The target is a serine/threonine specific protein phosphatases domain-containing protein from Hibiscus.

Target sequence: MPSPTHLVSILTILFLSPPLVSADKKLVVKVCNDDAIKDHEECVKTLSDAKSMAAKNVNQLVGVAMKEGAAKAKETLNFIEEMMKKPNSPAALTALKTCAKVYRYCIDEFKMVGPELKEDAMSANYDVALISPEVENCVKALQAAKLFIPELVKGNHELYYYASLGYGMTVKLS

Starting minibinder sequence: MPRPLPTEEIRAADKAILRRLRDAPPDALDYFREYLRARLEGRDVEEFAAALARAVGDPGRLVELIVEVREVASR

Co-folded model of the target and the binder:
């Protein structure tokens, strides 16, 4: 009989062989390891969902990531709009209206990155770079009104994160 | 007060410059992207936008301006 040691060695070699990374997982790792990506580990975590793993090329992966950014932004916009329905001081309402305008812009821009990338990668990269400065307008409006709203702090961080991710994923495609 | 987005004219000019730089040495493209970042961050480089837009049709002049602006933007 093959010795128990021999069978273990064969199984150990097969088990120690690196698992085959699927084409979509190999793509995510390659994209997230690029030096244009600020946080490699967070990038992999973001792009490990089923839709991202189904992407077959960088353009599709960007489109999935940007749609996720738009969806997160929509959740926060819904929250802002619900807050605006409640009694607010004039200063608070002004800040919430500014943030709602910012979020509508960011949602539209995130949604357009994928389609725009197919036509002109430099235009897509340029346009996604406009998101973070626009988010700063919401941040400053909240500061001016002396409003601390944890859901907006989280939402603004998500906008910055997805904008930075979109920028890094597209900057070398042109 | 909120900092406005670049106007449509400025954005169109920026994209035209990027396309012009596609075939230029990579340093010129990198320098122009540094300028764009500086302008979006509110650094004192906005005065160069009109000169850069006027230089789109003159690749040699465009590269010279980008090198000059990069020195300012790196401060």
């Amino acid at each position: 009989m093959p010795s128990p040691t021999h069978l273990v060695s064969i199984l150990t070699i097969l088990f120690l062989s690196p698992p085959l990374v699927s084409a979509d997982k190999k793509l995510v790792v390659k994209v997230c390891n690029d030096d244009a990506i600020k946080d490699h580990e967070e990038c992999v975590k973001t792009l490990s969902d089923a839709k991202s793993m189904a992407a077959k090329n960088v353009n599709q992966l960007v489109g999935v990531a940007m749609k996720e950014g738009a969806a997160k932004a929509k959740e926060t916009l819904n929250f802002i709009e619900e807050m605006m329905k409640k009694p607010n001081s004039p200063a608070a309402l002004t800040a919430l209206k500014t943030c709602a305008k910012v979020y509508r812009y960011c949602i539209d821009e995130f949604k357009m990155v994928g389609p725009e990338l197919k036509e002109d990668a430099m235009s897509a990269n340029y346009d996604v770079a406009l998101i973070s400065p626009e988010v700063e307008n919401c941040v400053k409006a909240l500061q001016a009104a002396k409003l601390f709203i944890p859901e907006l702090v989280k939402g603004n961080h998500e906008l910055y994160y997805y904008a930075s991710l979109g920028y890094g994923m597209t900057v070398k495609l042109s | 007060m909120p900092r406005p987005l670049p106007t449509e004219e400025i954005r169109a000019a920026d994209k035209a410059i990027l396309r012009r730089l596609r075939d230029a040495p990579p340093d010129a493209l990198d320098y122009f992207r540094e300028y764009l970042r500086a302008r979006l961050e509110g650094r004192d480089v906005e005065e160069f936008a009109a000169a850069l837009a006027r230089a789109v049709g003159d690749p040699g002049r465009l590269v010279e301006l980008i090198v000059e602006v990069r020195e300012v933007a790196s401060r």

Every structure here is predicted, and every binding outcome is inferred from those predictions rather than measured.

What does Asp14Met do in the binder's first helix?

Predicted affinity falls sharply. Asp14 hydrogen-bonds to the target's Tyr126 and rests against it, whereas the variant cannot be placed reliably on the target. Methionine has no carboxylate to accept that bond, which may explain the loss. The starting design remains the current lead.

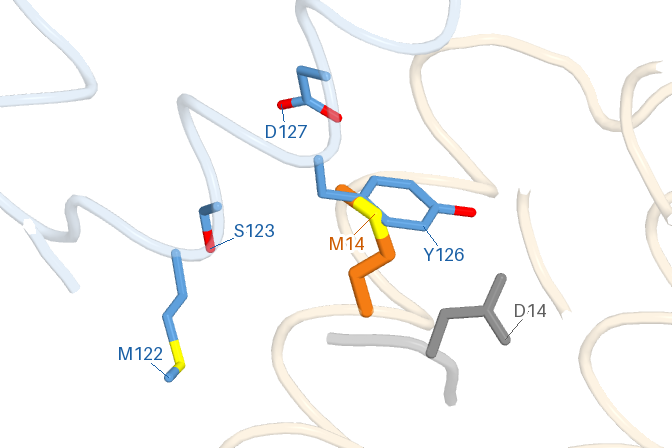
Asp14Met laid onto the earlier pose, with the old side chain gray, the new one orange, and target residues Met122, Ser123, Tyr126 and Asp127 blue. In every panel, a dashed line is a polar contact in that particular model; the discussion ignores those that don't recur across predictions.

How does Leu5Phe fare in the binder's opening loop?

It is predicted to be tolerated, but brings no gain and is not kept. Leu5 touches the target's Tyr105, while phenylalanine finds no lasting partner, and the backbone hydrogen bond between binder Arg3 and target Asn137 also goes. These loop contacts appear dispensable in this design.

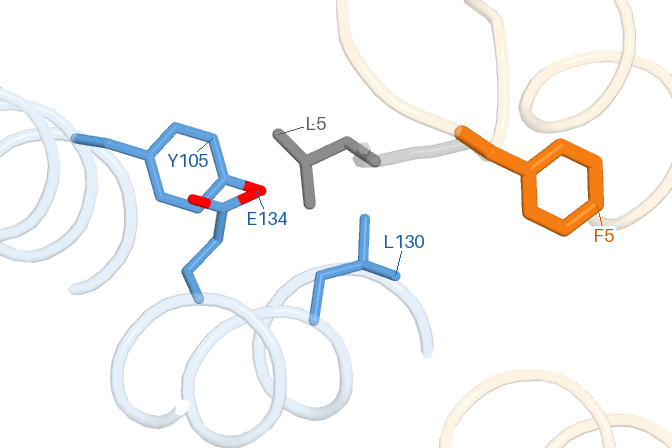
Leu5Phe with target residues Tyr105, Leu130 and Glu134.

What happens when Arg19Ala in the binder's first helix joins Leu29Tyr and Leu40Met in its second?

The combination is predicted to be damaging and is dropped. Alanine gives up Arg19's salt bridge to target Asp120 and hydrogen bond to target Ser123. Tyr29 still meets target Met122, while Met40 trades target Leu130 and Pro133 for Ala129, and the pose shifts. Losing the charge pair is a plausible cost, though the trial cannot separate the swaps.

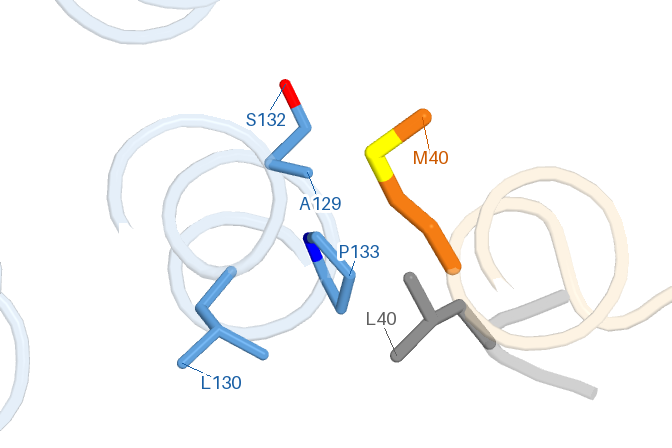
Leu40Met with target residues Ala129, Leu130, Ser132 and Pro133.

What comes of Leu18Ile in the binder's first helix?

Predicted affinity falls, so leucine stays. Leu18 lies against both Met122 and Tyr126 of the target, but isoleucine reaches only Met122. Binder Arg11 gains salt bridges to target Glu109 and Asp127, yet binder Arg19 and Arg22 lose their contacts. Isoleucine branches closer to the backbone, so shape probably matters here as well as hydrophobicity.

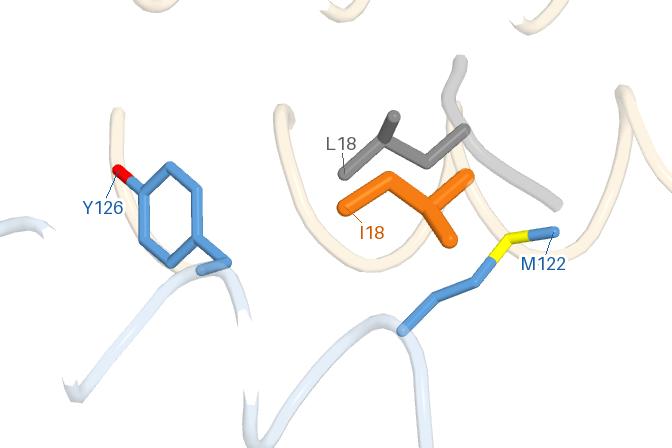
Leu18Ile with target residues Met122 and Tyr126.

How does the binder respond to Arg11Glu in the same helix?

This swap is predicted to be severely damaging and is discarded. Arg11 leans on target Tyr126, and with glutamate no dependable binding arrangement emerges. The new negative charge may be repelled by the target's nearby Glu109 and Asp127.

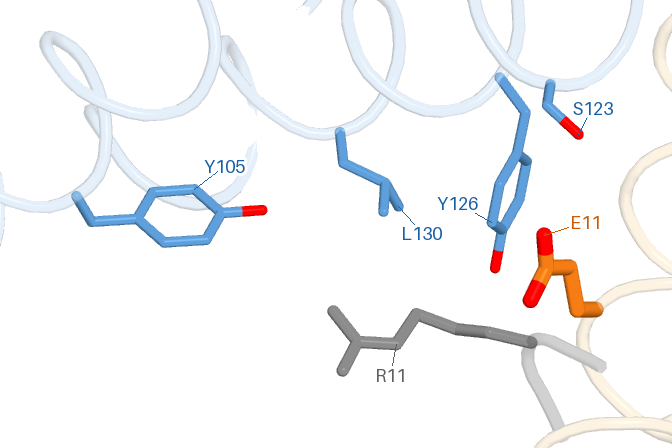
Arg11Glu with target residues Tyr105, Ser123, Tyr126 and Leu130.

What about Leu18His, Arg22Met and Arg33Met, across the binder's first two helices?

Predicted affinity falls steeply, and the current lead stands. Beforehand, Leu18 and Arg22 both touch target Met122, and Arg33 hydrogen-bonds to the backbone of target Val171. Afterwards the binder's placement is uncertain. Histidine brings polarity to a hydrophobic contact and methionine cannot donate Arg33's bond, but no single swap can be blamed.

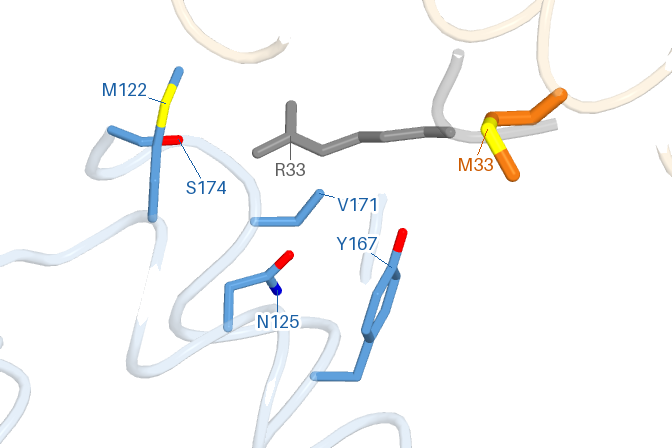
Arg33Met laid onto the earlier pose, with target residues Met122, Asn125, Tyr167, Val171 and Ser174.

Where do Leu5Val in the loop and Leu18Gln and Arg22Gln in the first helix take the binder?

Together they are predicted to be highly damaging, and none is kept. Contacts with the target's Tyr105, Met122 and Tyr126 give way to a complex too uncertain to interpret. Since the Tyr105 contact seemed dispensable earlier, the polar glutamines are the likelier suspects, though neither is tested alone.

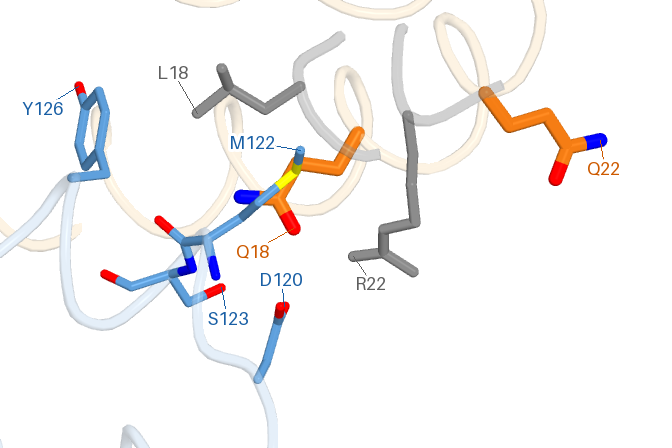
Leu18Gln and Arg22Gln laid onto the earlier pose, with target residues Asp120, Met122, Ser123 and Tyr126.

What follows from Met1Val, Ala16Ser and Glu34Ala in the binder?

Predicted affinity is essentially unchanged, and the set is not carried forward. These positions, in the opening loop, first helix and second helix respectively, have no consistent target contact before or after, which fits the outcome.

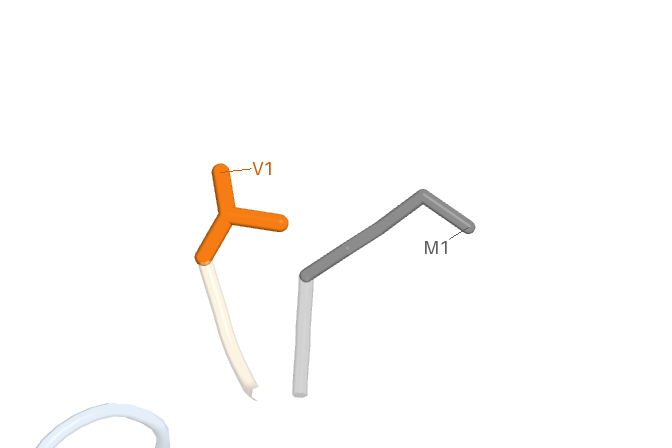
Met1Val, with no target residue near enough to draw.

How do the binder swaps Arg3Gln, Leu18Glu and Leu36Val work out together?

They bring a large fall in predicted affinity and are set aside. In the current lead, Arg3 in the loop has a backbone hydrogen bond with target Asn137, while Leu18 and Leu36 reach target Tyr126 from separate helices. The variant has no trustworthy pose. Placing a charge at hydrophobic position 18 could be costly, although the other swaps may contribute.

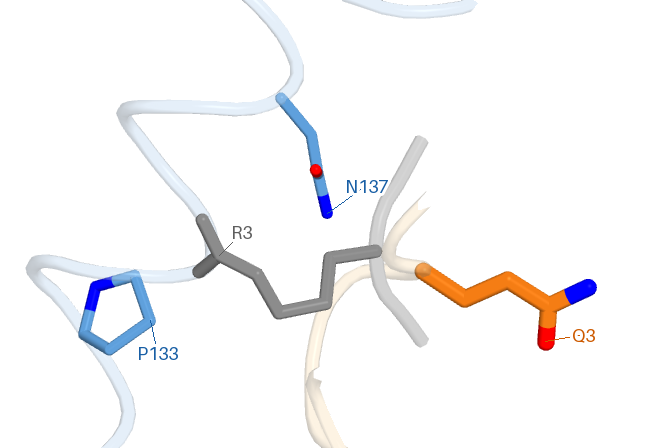
Arg3Gln laid onto the earlier pose, with target residues Pro133 and Asn137.

What is the effect of Pro6Ile, Arg22Tyr and Arg39Phe on the binder?

The set is predicted to be very damaging, leaving the current lead in place. Pro6 in the loop sits against target Leu130, Arg22 meets target Met122, and Arg39 in the second helix only grazes target Tyr126. After the swaps the binder has no convincing position, and this trial alone cannot say which is responsible.

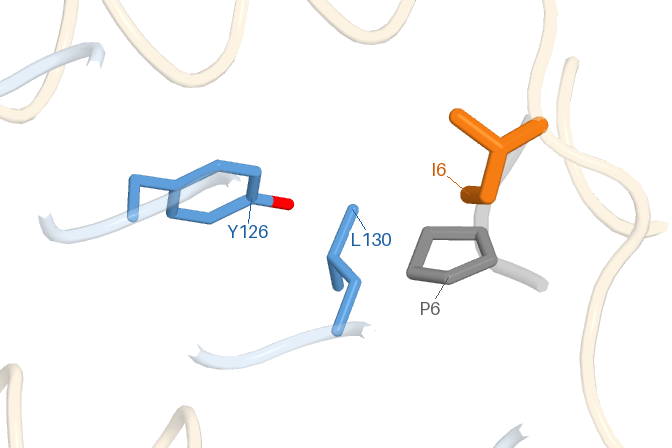
Pro6Ile laid onto the earlier pose, with target residues Tyr126 and Leu130.

And Arg22Tyr by itself?

Predicted affinity again falls sharply, so the binder keeps arginine. The contact with target Met122 gives way to an unreliable pose, so this swap could account for the previous result. A rigid ring may fit poorly where a flexible, positive side chain lies near the target's acidic Asp120.

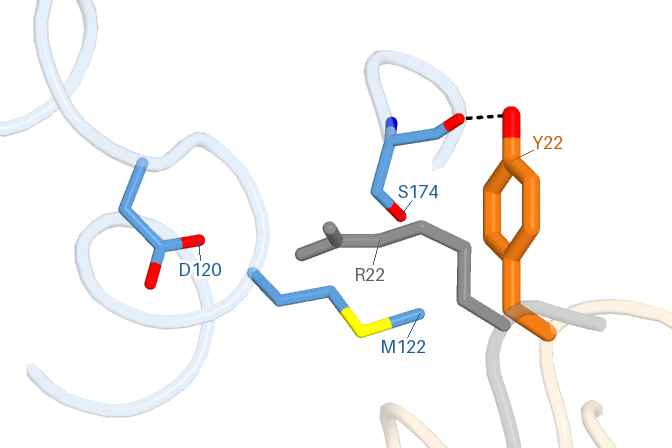
Arg22Tyr with target residues Asp120, Met122 and Ser174.

How does Asp14Ser fare in the binder's first helix?

It is predicted to be strongly damaging and is not adopted. Aspartate hydrogen-bonds to target Tyr126, whereas serine yields no well-defined complex. Serine is polar but short and uncharged. Taken with the methionine result, this suggests that the position needs the reach or charge of a carboxylate.

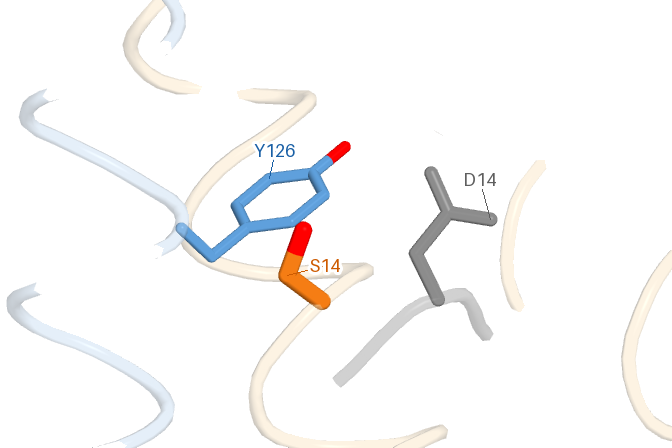
Asp14Ser laid onto the earlier pose, with target residue Tyr126.

What does Ile10Val change in that helix?

The swap is predicted to be tolerated, without displacing the current lead. Ile10 has no regular target partner, and valine merely brushes target Tyr126. Trimming a hydrophobic side chain at the interface's edge seems to matter little.

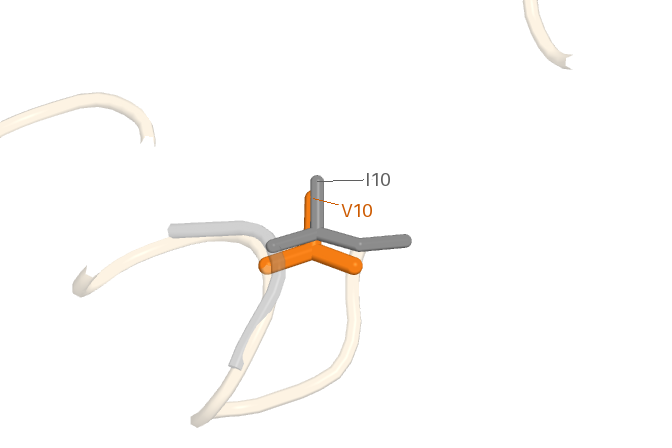
Ile10Val, with no target residue close enough to show.

What happens with Met1Val and Pro2Ile in the binder's opening loop, plus Glu71Val in its fourth helix?

Predicted affinity rises, and this variant becomes the current lead. Val1 gains a backbone hydrogen bond with target Lys140, Ile2 keeps proline's contact with target Asn137, and position 71 has no stable contact either way. Removing proline may let the loop settle differently, but no swap is isolated, and Met1Val was earlier part of a neutral set.

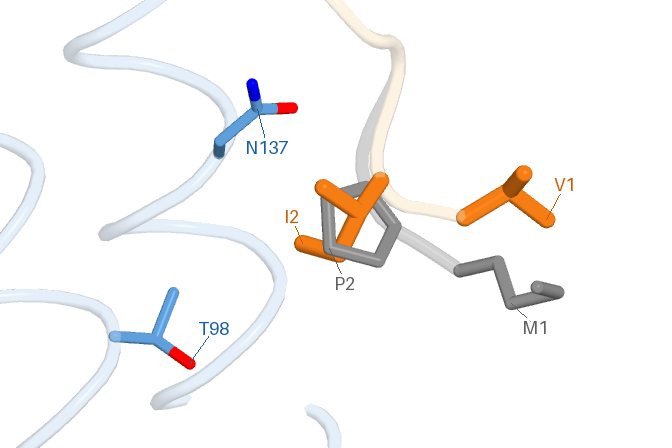
Pro2Ile and Met1Val with target residues Thr98 and Asn137.

What comes of adding Ala53Glu in the binder's third helix?

It is predicted to be advantageous and is carried forward. Neither residue steadily touches the target, yet the pose moves. Binder Arg3 gains a hydrogen bond to the backbone of target Pro133, and binder Leu5 and Pro6 pick up target Lys101 and Tyr105, respectively. Binder Val1 loses its bond to target Lys140, while binder Leu29 and Leu36 leave target Met122 and Tyr126. The contacts do not explain how the swap causes this rearrangement.

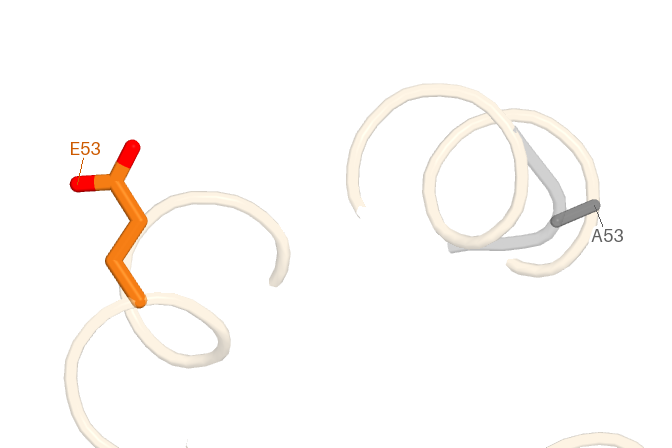
Ala53Glu, with the old binder laid onto the new pose and no target residue near enough to draw.

How does the binder respond to Val72Arg in its fourth helix?

Predicted affinity rises, and the swap joins the current lead. Neither side chain holds a target contact, and binder Val67 loses its contact with target Leu130. Arginine may suit an exposed position better, but the contacts leave the gain unexplained.

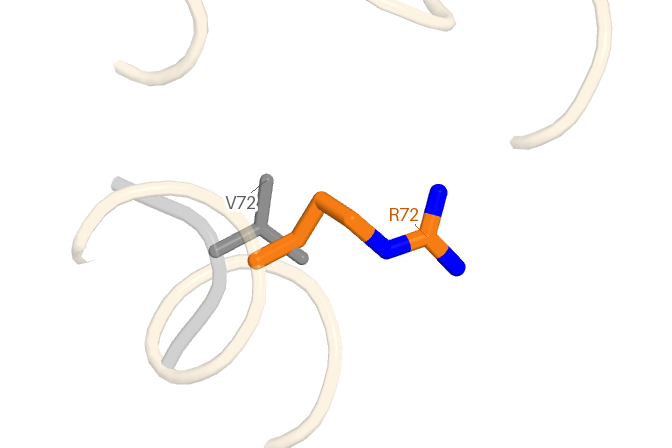
Val72Arg, with no target residue close enough to show.

Which design is best overall?

The one carrying Met1Val, Pro2Ile, Ala53Glu, Glu71Val and Val72Arg has far higher predicted affinity than the start. In its confidently modelled interface, the opening loop and first helix are joined by the fourth helix in place of the second.

Final sequence: VIRPLPTEEIRAADKAILRRLRDAPPDALDYFREYLRARLEGRDVEEFAAALERAVGDPGRLVELIVEVRVRASR

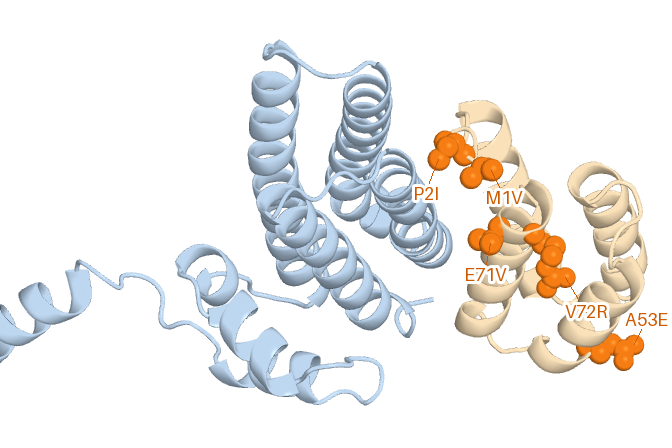
The whole final complex, with the target pale blue, the binder pale orange, and side chains that differ from the start as orange spheres.

What does this target want from a binder?

The predictions favor a first helix fitted around the target's Met122 and Tyr126, with a hydrogen-bonding aspartate at binder position 14 and leucine at 18. Around these they favor long, positive side chains: binder Arg11 pairs with target Glu109, binder Lys15 with target Glu116 and Asp127, and binder Arg19 and Arg22 with target Asp120.

In the final model, the binder's loop adds hydrophobic contacts through Ile2, Leu5 and Pro6, and its fourth helix through Pro59, Val63, Val67 and Val71. Binder Arg3 and Arg70 pair with target Glu134, and binder Glu64 hydrogen-bonds to target Tyr167, although most of these supporting positions are not tested individually.

The predictions argue against reversing the charge at binder position 11, removing the carboxylate at 14, changing leucine's shape at 18 or placing tyrosine at 22. Polar residues at 18 and loss of Arg19 also look unfavorable, but only on the evidence of combined swaps.